The target is a DUF971 domain-containing protein from Planctomycetaceae.

Target sequence: MADVPSAVRAHQDEGYLELCWGETVWHYPYKFLRGQCPCAECVDEDTGVRKLDVDSISDQIRPMHLSFSGNYALKIHWNDGHQTGLYTWDHFQRLSRDPVVTSPEPDSL

Starting nanobody, numbered sequentially along the chain: QVQLVETGGGLVQAGGSLRLSCAASGNSISNYDMGWFRQAPGKQRELVAAIDTEGLPLYADSVKGRFTISRDNTKGSVYLQMNSLKPEDTAVYYCAADKEISLTTNWDYWGRGTQVTVSS

Co-folded model of the target and the binder:
Amino acid sequence: MADVPSAVRAHQDEGYLELCWGETVWHYPYKFLRGQCPCAECVDEDTGVRKLDVDSISDQIRPMHLSFSGNYALKIHWNDGHQTGLYTWDHFQRLSRDPVVTSPEPDSL
Amino acid sequence: QVQLVETGGGLVQAGGSLRLSCAASGNSISNYDMGWFRQAPGKQRELVAAIDTEGLPLYADSVKGRFTISRDNTKGSVYLQMNSLKPEDTAVYYCAADKEISLTTNWDYWGRGTQVTVSS
Repeated sequence: MADVPSAVRAHQDEGYLELCWGETVWHYPYKFLRGQCPCAECVDEDTGVRKLDVDSISDQIRPMHLSFSGNYALKIHWNDGHQTGLYTWDHFQRLSRDPVVTSPEPDSL
Repeated sequence: QVQLVETGGGLVQAGGSLRLSCAASGNSISNYDMGWFRQAPGKQRELVAAIDTEGLPLYADSVKGRFTISRDNTKGSVYLQMNSLKPEDTAVYYCAADKEISLTTNWDYWGRGTQVTVSS
């Protein structure tokens, strides 16, 4: 079970979301996050097969709104109109295993 | 319904610090996400920082660890601590409130703004 992050940073120009858990920092490219949306429009609920064609996602995909669901999740409203994805903190932690999710040098603040 | 008043702006030397305050009247802010925006002359208004109802902060890259947002729901106030100020931080700073955090200027309630001027 993943804890709530201590901070979120939106890097709108560079195209990634930064989540901090204490000293641990992960950079999640927006295109990657959009492609990993877990909702029923993006993933078939019965089969688990991804419906979304990730190659079709614009390089300019950006979040417009963020809603925090108490202590367990982030809801993202994307500029392509997609708003049904609920990203749990556990989901983010699992995504950090993907090589596109990077960590900056410690003390880079 | 929610009226927001910013204070704490002014003139400060580069490298200095300021603390902005946003006081809410009317309704309690405990159910609102809160944000700080800024607008420099000739530029678009941009998000600086936001904070949800539970105190989780969100920051724009442009302030890169120099600013800290916080809230005190018992006082009905939101704060922006600005450290290591640069002339590029010169802007009118606005407090905003909404039921969710928007990374655009689409927020329900706005203060009138407070001028921050950073001299070299």

All structures and binding outcomes here are computer predictions, not measurements.

## Mutant 1: L58V

What happens when the binder's L58, a CDR2 residue resting on the target's V8 and L66, is shortened to valine?

The result is a large predicted gain, and this mutant becomes the parent. V58 keeps both contacts and adds the target's F68, although the binder's E100 loses a hydrogen bond to target S67. A compact, branched side chain probably fits this hydrophobic patch more snugly.

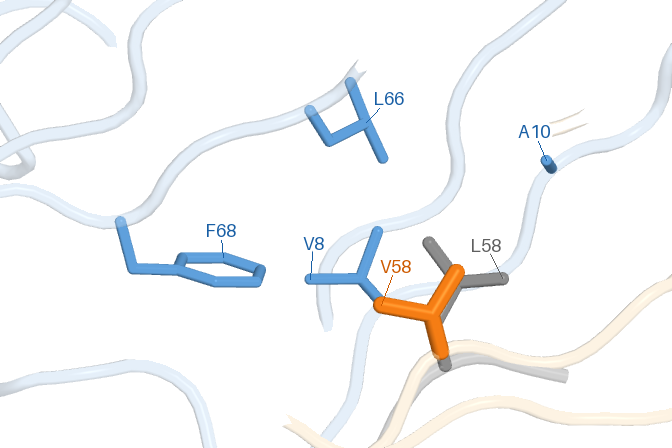
L58V beside target V8, A10, L66 and F68, with the old side chain in gray, the new one in orange and the target's residues in blue. Throughout, dashed lines are the polar contacts of just the one model drawn; the text follows the consensus of the predictions, so the two can differ.

## Mutant 2: L56V/Y59F

In CDR2, L56 touches the target's V4, V8 and F68, while Y59 lies against R9 and forms backbone hydrogen bonds with V8 and A10. How does trimming both with L56V/Y59F fare?

The mutant scores about level with the parent, which stays. V56 touches only F68, F59 keeps the tyrosine's contacts and adds A7, and V58 slips off target L66. The two mutations may each matter little here, or they may cancel.

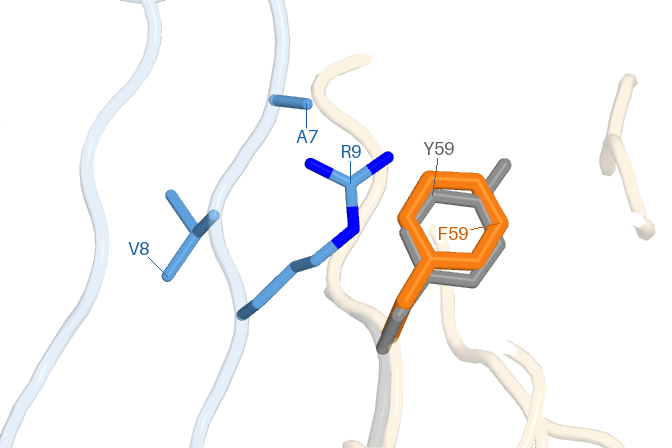
Y59F with target A7, V8 and R9.

## Mutant 3: D52E/Y59F

The binder's D52, also in CDR2, leans on target F68, and Y59 runs alongside V8, R9 and A10. What does D52E/Y59F do?

It brings a predicted gain, and both mutations are carried forward. E52 and F59 touch the same target residues as their predecessors. Elsewhere, E100 regains its bond to target S67 and L56 reaches A7, while contacts with V4, S6 and L66 drop away. These shifts offer no clear explanation, and neither mutation can take the credit alone.

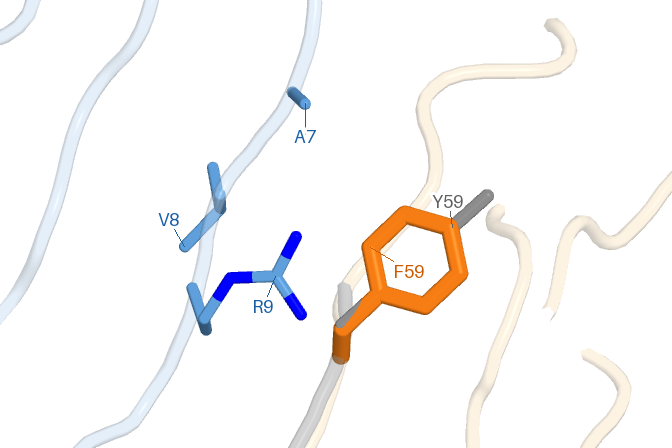
Y59F, here paired with D52E, next to target A7, V8 and R9.

## Mutant 4: V58M/N106Y

V58 sits against the target's V8 and F68, whereas N106 in CDR3 only grazes H65. How do the larger side chains of V58M/N106Y do?

This mutant scores far below the parent. It has no reliable modelled placement on the target, so its contacts cannot be read. Methionine may crowd a site that suits valine, but the tyrosine could also be responsible.

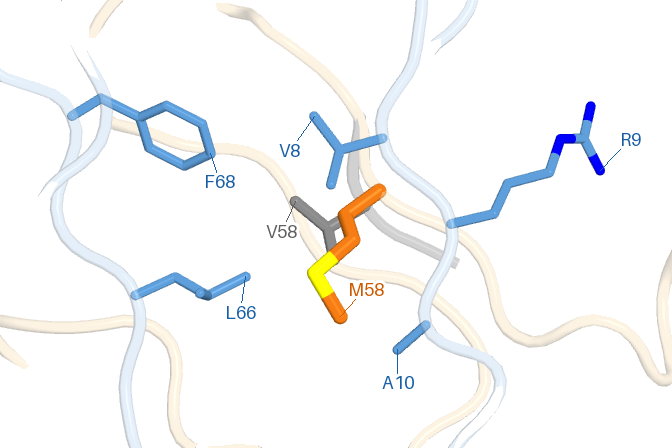
V58M with target V8, R9, A10, L66 and F68.

## Mutant 5: L103S

L103 in CDR3 nestles among the target's A10, P63, M64 and L66, and its backbone hydrogen-bonds to M64. What follows from L103S?

A large predicted loss follows, and the model no longer settles on a binding arrangement. Serine has the same backbone groups but is small and polar, so the likely cause is the loss of leucine's hydrophobic bulk from this nonpolar cluster.

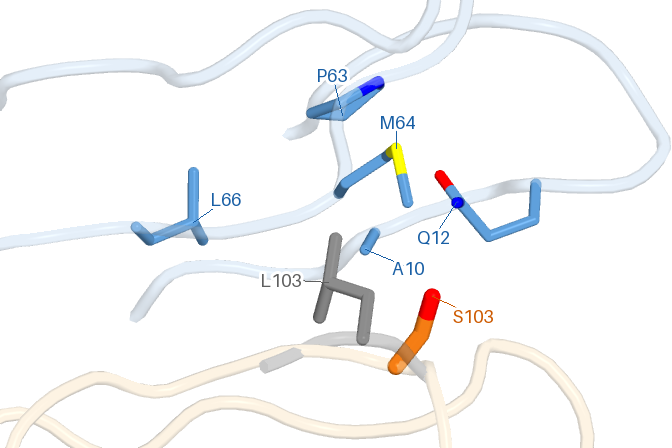
L103S laid onto the parent's pose, with target A10, Q12, P63, M64 and L66.

## Mutant 6: L103Q/N106L

What if L103Q/N106L changes both the leucine among target A10, P63, M64 and L66 and the asparagine at the edge of H65?

The pair falls far below the parent, with no dependable predicted complex. Glutamine is close to leucine in size but would bring a polar amide into nonpolar surroundings. That is a plausible cause, though the effect of N106L cannot be separated from it.

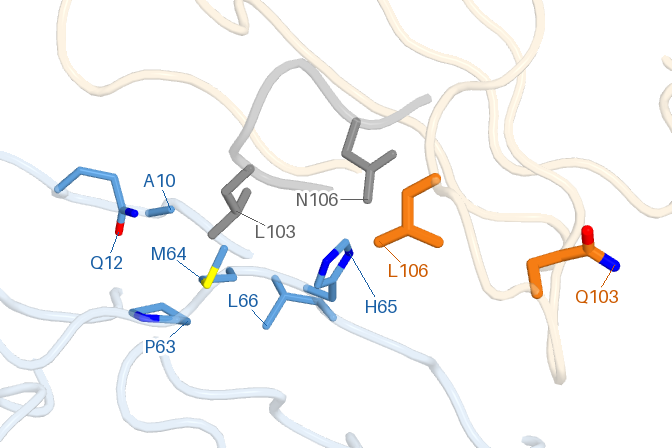
L103Q/N106L laid onto the parent's pose, near target A10, Q12, P63, M64, H65 and L66.

## Mutant 7: V58L/T105G

V58 contacts the target's V8 and F68, and T105 in CDR3 has no lasting contact with the target. Where does V58L/T105G land?

It scores below the parent. L58 keeps V8 but gives up F68, G105 makes no steady contact either, and the binder's T104 now touches target M64. The loss agrees with the preference for valine in mutant 1, although glycine may contribute by loosening the loop.

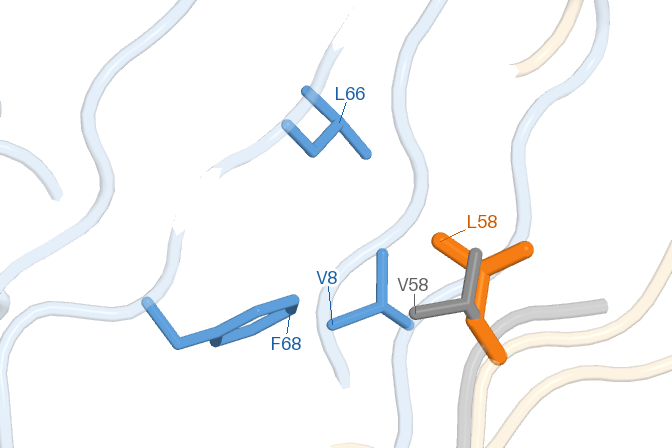
V58L beside target V8, L66 and F68.

## Mutant 8: L56V

In the current parent, L56 spreads across the target's P5, A7, V8 and F68. What does L56V do by itself?

The mutation gives a predicted gain and joins the parent. V56 touches only F68, and E100 loses its hydrogen bond to target S67, so the contacts do not explain the gain. Valine favors an extended backbone and might steady this stretch of CDR2. Mutant 2 included the same mutation without a gain, so the benefit may depend on the neighboring residues.

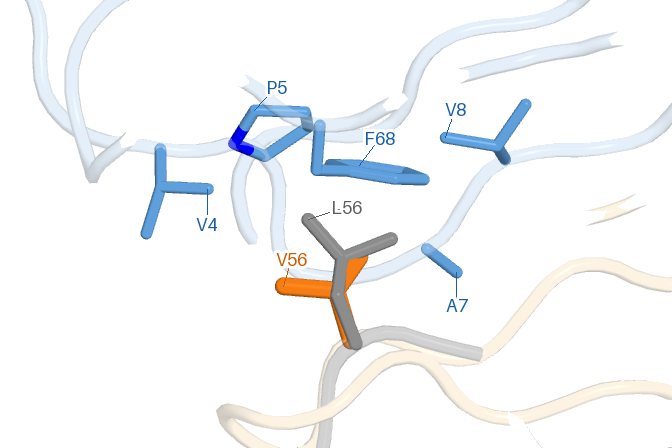
L56V with target V4, P5, A7, V8 and F68.

## Mutant 9: F59G

F59 lays its ring against target R9 while its backbone bonds to V8 and A10. What is the effect of removing the side chain with F59G?

The effect is a predicted loss. G59 keeps both backbone bonds but loses the R9 contact, and two other hydrogen bonds disappear: binder D61 to target H11, and binder E100 to target H65. A ring, whether tyrosine or phenylalanine, probably adds useful packing, and glycine may also make the segment too flexible.

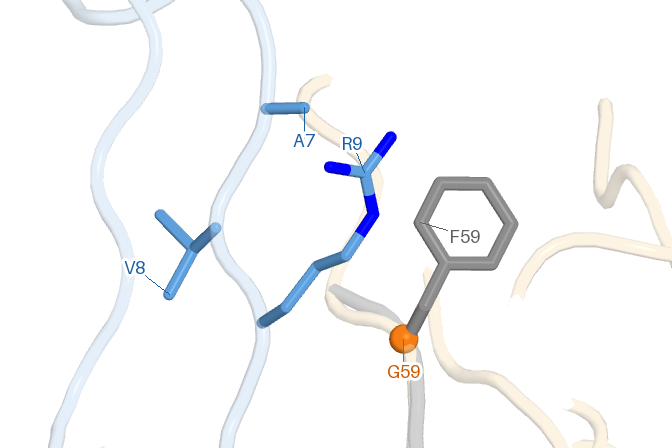
F59G next to target A7, V8 and R9.

## Mutant 10: L103T

L103 still occupies the cluster of target A10, P63, M64 and L66. How does L103T, with its short, branched side chain, compare?

It scores far below the parent, and its position on the target becomes uncertain. Threonine has one more methyl group than serine, but it is probably still too short and too polar to stand in for leucine.

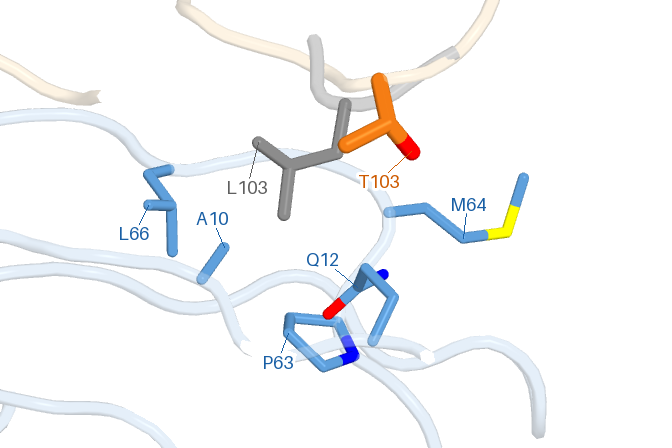
L103T laid onto the parent's pose, among target A10, Q12, P63, M64 and L66.

## Mutant 11: I101V

I101 in CDR3 holds target L66 through a backbone hydrogen bond. What comes of shortening it with I101V?

Predicted binding is essentially unchanged, and the parent keeps I101. V101 makes the same bond, and the neighboring S102 gains a hydrogen bond to target H65. Because this position works mainly through its backbone, one methyl group probably matters little.

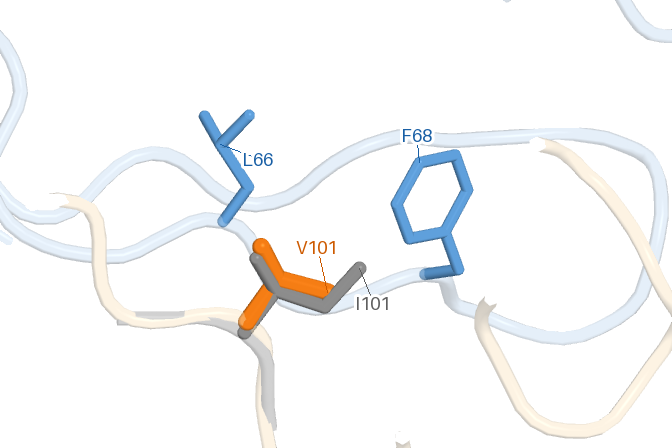
I101V with target L66 and F68.

## Mutant 12: E54F/E100T

E54 in CDR2 just brushes target N71, while E100 in CDR3 hydrogen-bonds to H65 and lies against H65 and S67. What happens when E54F/E100T replaces both acids?

A large predicted loss results, leaving no trustworthy model of the complex. Threonine may be too short to reach H65 as glutamate does, or an exposed phenylalanine may suit position 54 poorly. This mutant cannot tell the two apart.

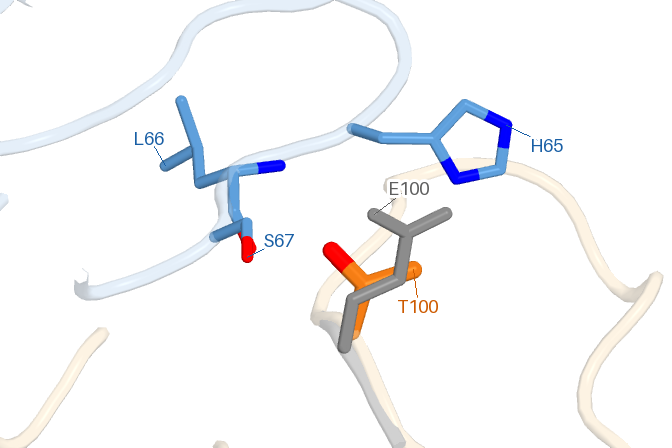
E100T laid onto the parent's pose, beside target H65, L66 and S67.

## Mutant 13: V56I/P57I

V56 touches target F68, and P57 rests on A7 while its backbone bonds to V8. How does CDR2 respond to V56I/P57I?

The mutant ends up far below the parent. I56 adds target V4 and V58 regains L66, but I57 keeps only the backbone bond, losing A7, and E100 lets go of H65. Proline's rigidity may help shape CDR2, or the larger residue at 56 may fit less well.

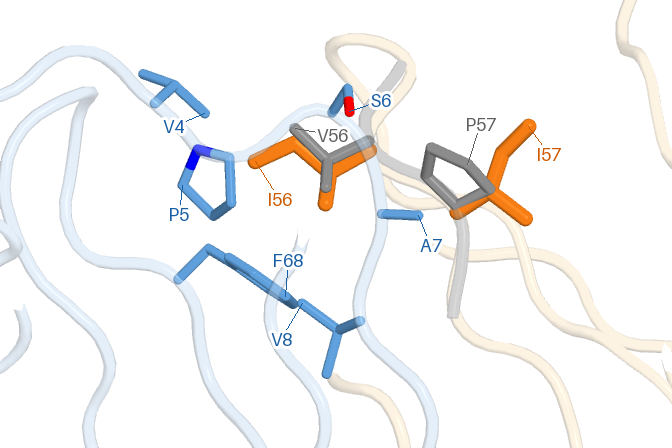
V56I/P57I with target V4, P5, S6, A7, V8 and F68.

## Mutant 14: V58R/S102L

V58 lies on the target's V8 and F68, and S102 in CDR3 sits against H65. What is the result of V58R/S102L?

The predicted loss is large, and no convincing bound arrangement emerges. Arginine would push a long, charged side chain into a hydrophobic patch, which is a likely problem. Leucine at 102 might also crowd H65.

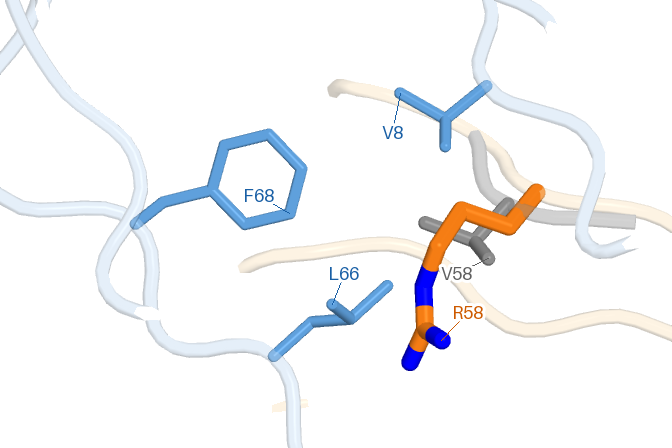
V58R laid onto the parent's pose, near target V8, L66 and F68.

## Mutant 15: V58I/L103Y

V58I/L103Y enlarges the residue on target V8 and F68 together with the one among A10, P63, M64 and L66. How does the pair score?

It scores far below the parent, with too uncertain a placement to assign contacts. Tyrosine may be too bulky for the space leucine fills, although the extra methyl group at 58 could contribute.

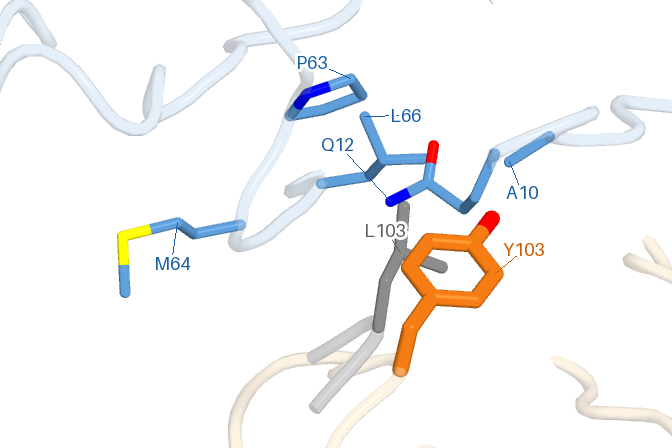
L103Y with target A10, Q12, P63, M64 and L66.

## Mutant 16: S102T

The binder's S102 touches target H65. What does adding a methyl group with S102T do?

It produces a predicted loss, so S102 stays. T102 keeps the H65 contact and even forms a hydrogen bond to it, which leaves the loss unexplained by the contacts. Threonine's branching may strain the loop between I101 and L103.

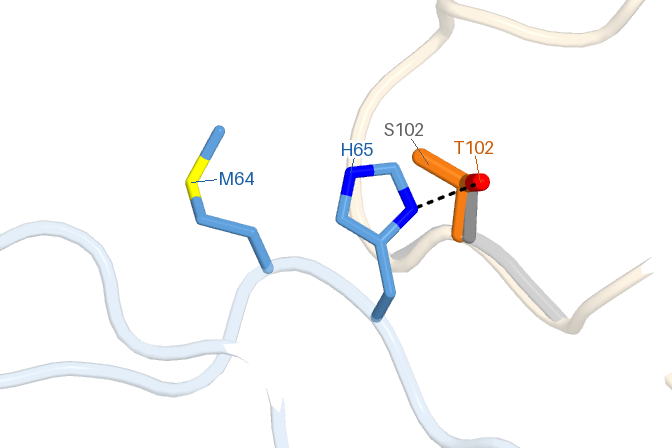
S102T beside target M64 and H65.

## What this target wants

The best design is mutant 8, which carries D52E/L56V/L58V/Y59F and scores far above the starting nanobody in predicted binding.

Final sequence: QVQLVETGGGLVQAGGSLRLSCAASGNSISNYDMGWFRQAPGKQRELVAAIETEGVPVFADSVKGRFTISRDNTKGSVYLQMNSLKPEDTAVYYCAADKEISLTTNWDYWGRGTQVTVSS

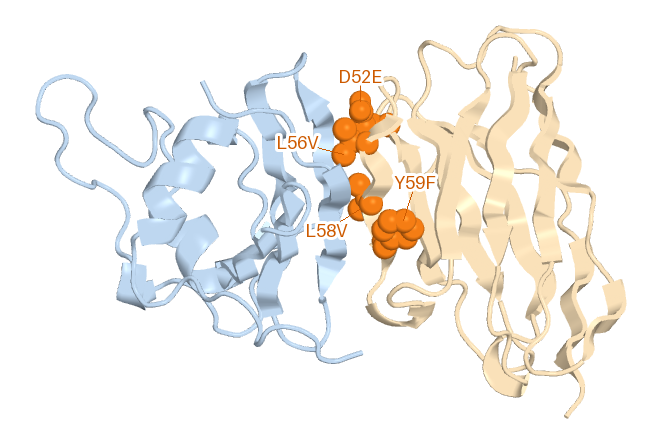
The whole final complex, with the target in pale blue, the binder in pale orange and the side chains that differ from the start as orange spheres.

The predictions favor a binder that makes backbone hydrogen bonds along two stretches of the target. In CDR2, P57 and F59 pair with target V8 and A10, and in CDR3, I101 and L103 pair with target L66 and M64.

Between these stretches, the favored side chains are hydrophobic and closely sized: valine at 58 against target V8 and F68, valine at 56 on F68, and leucine at 103 among A10, P63, M64 and L66. Position 59 does better with an aromatic ring against R9 than with glycine, while 101 accepts isoleucine or valine. On the polar side, the best design has D61 at target H11, and E100 and S102 at H65. It also has E52 on F68, though that residue's own contribution is unresolved.

The predictions argue most clearly against small polar residues at 103, and also against glycine at 59 and threonine at 102. Larger or charged residues at 58, and replacements for P57 or E100, deserve caution too, though much of that evidence comes from paired mutations.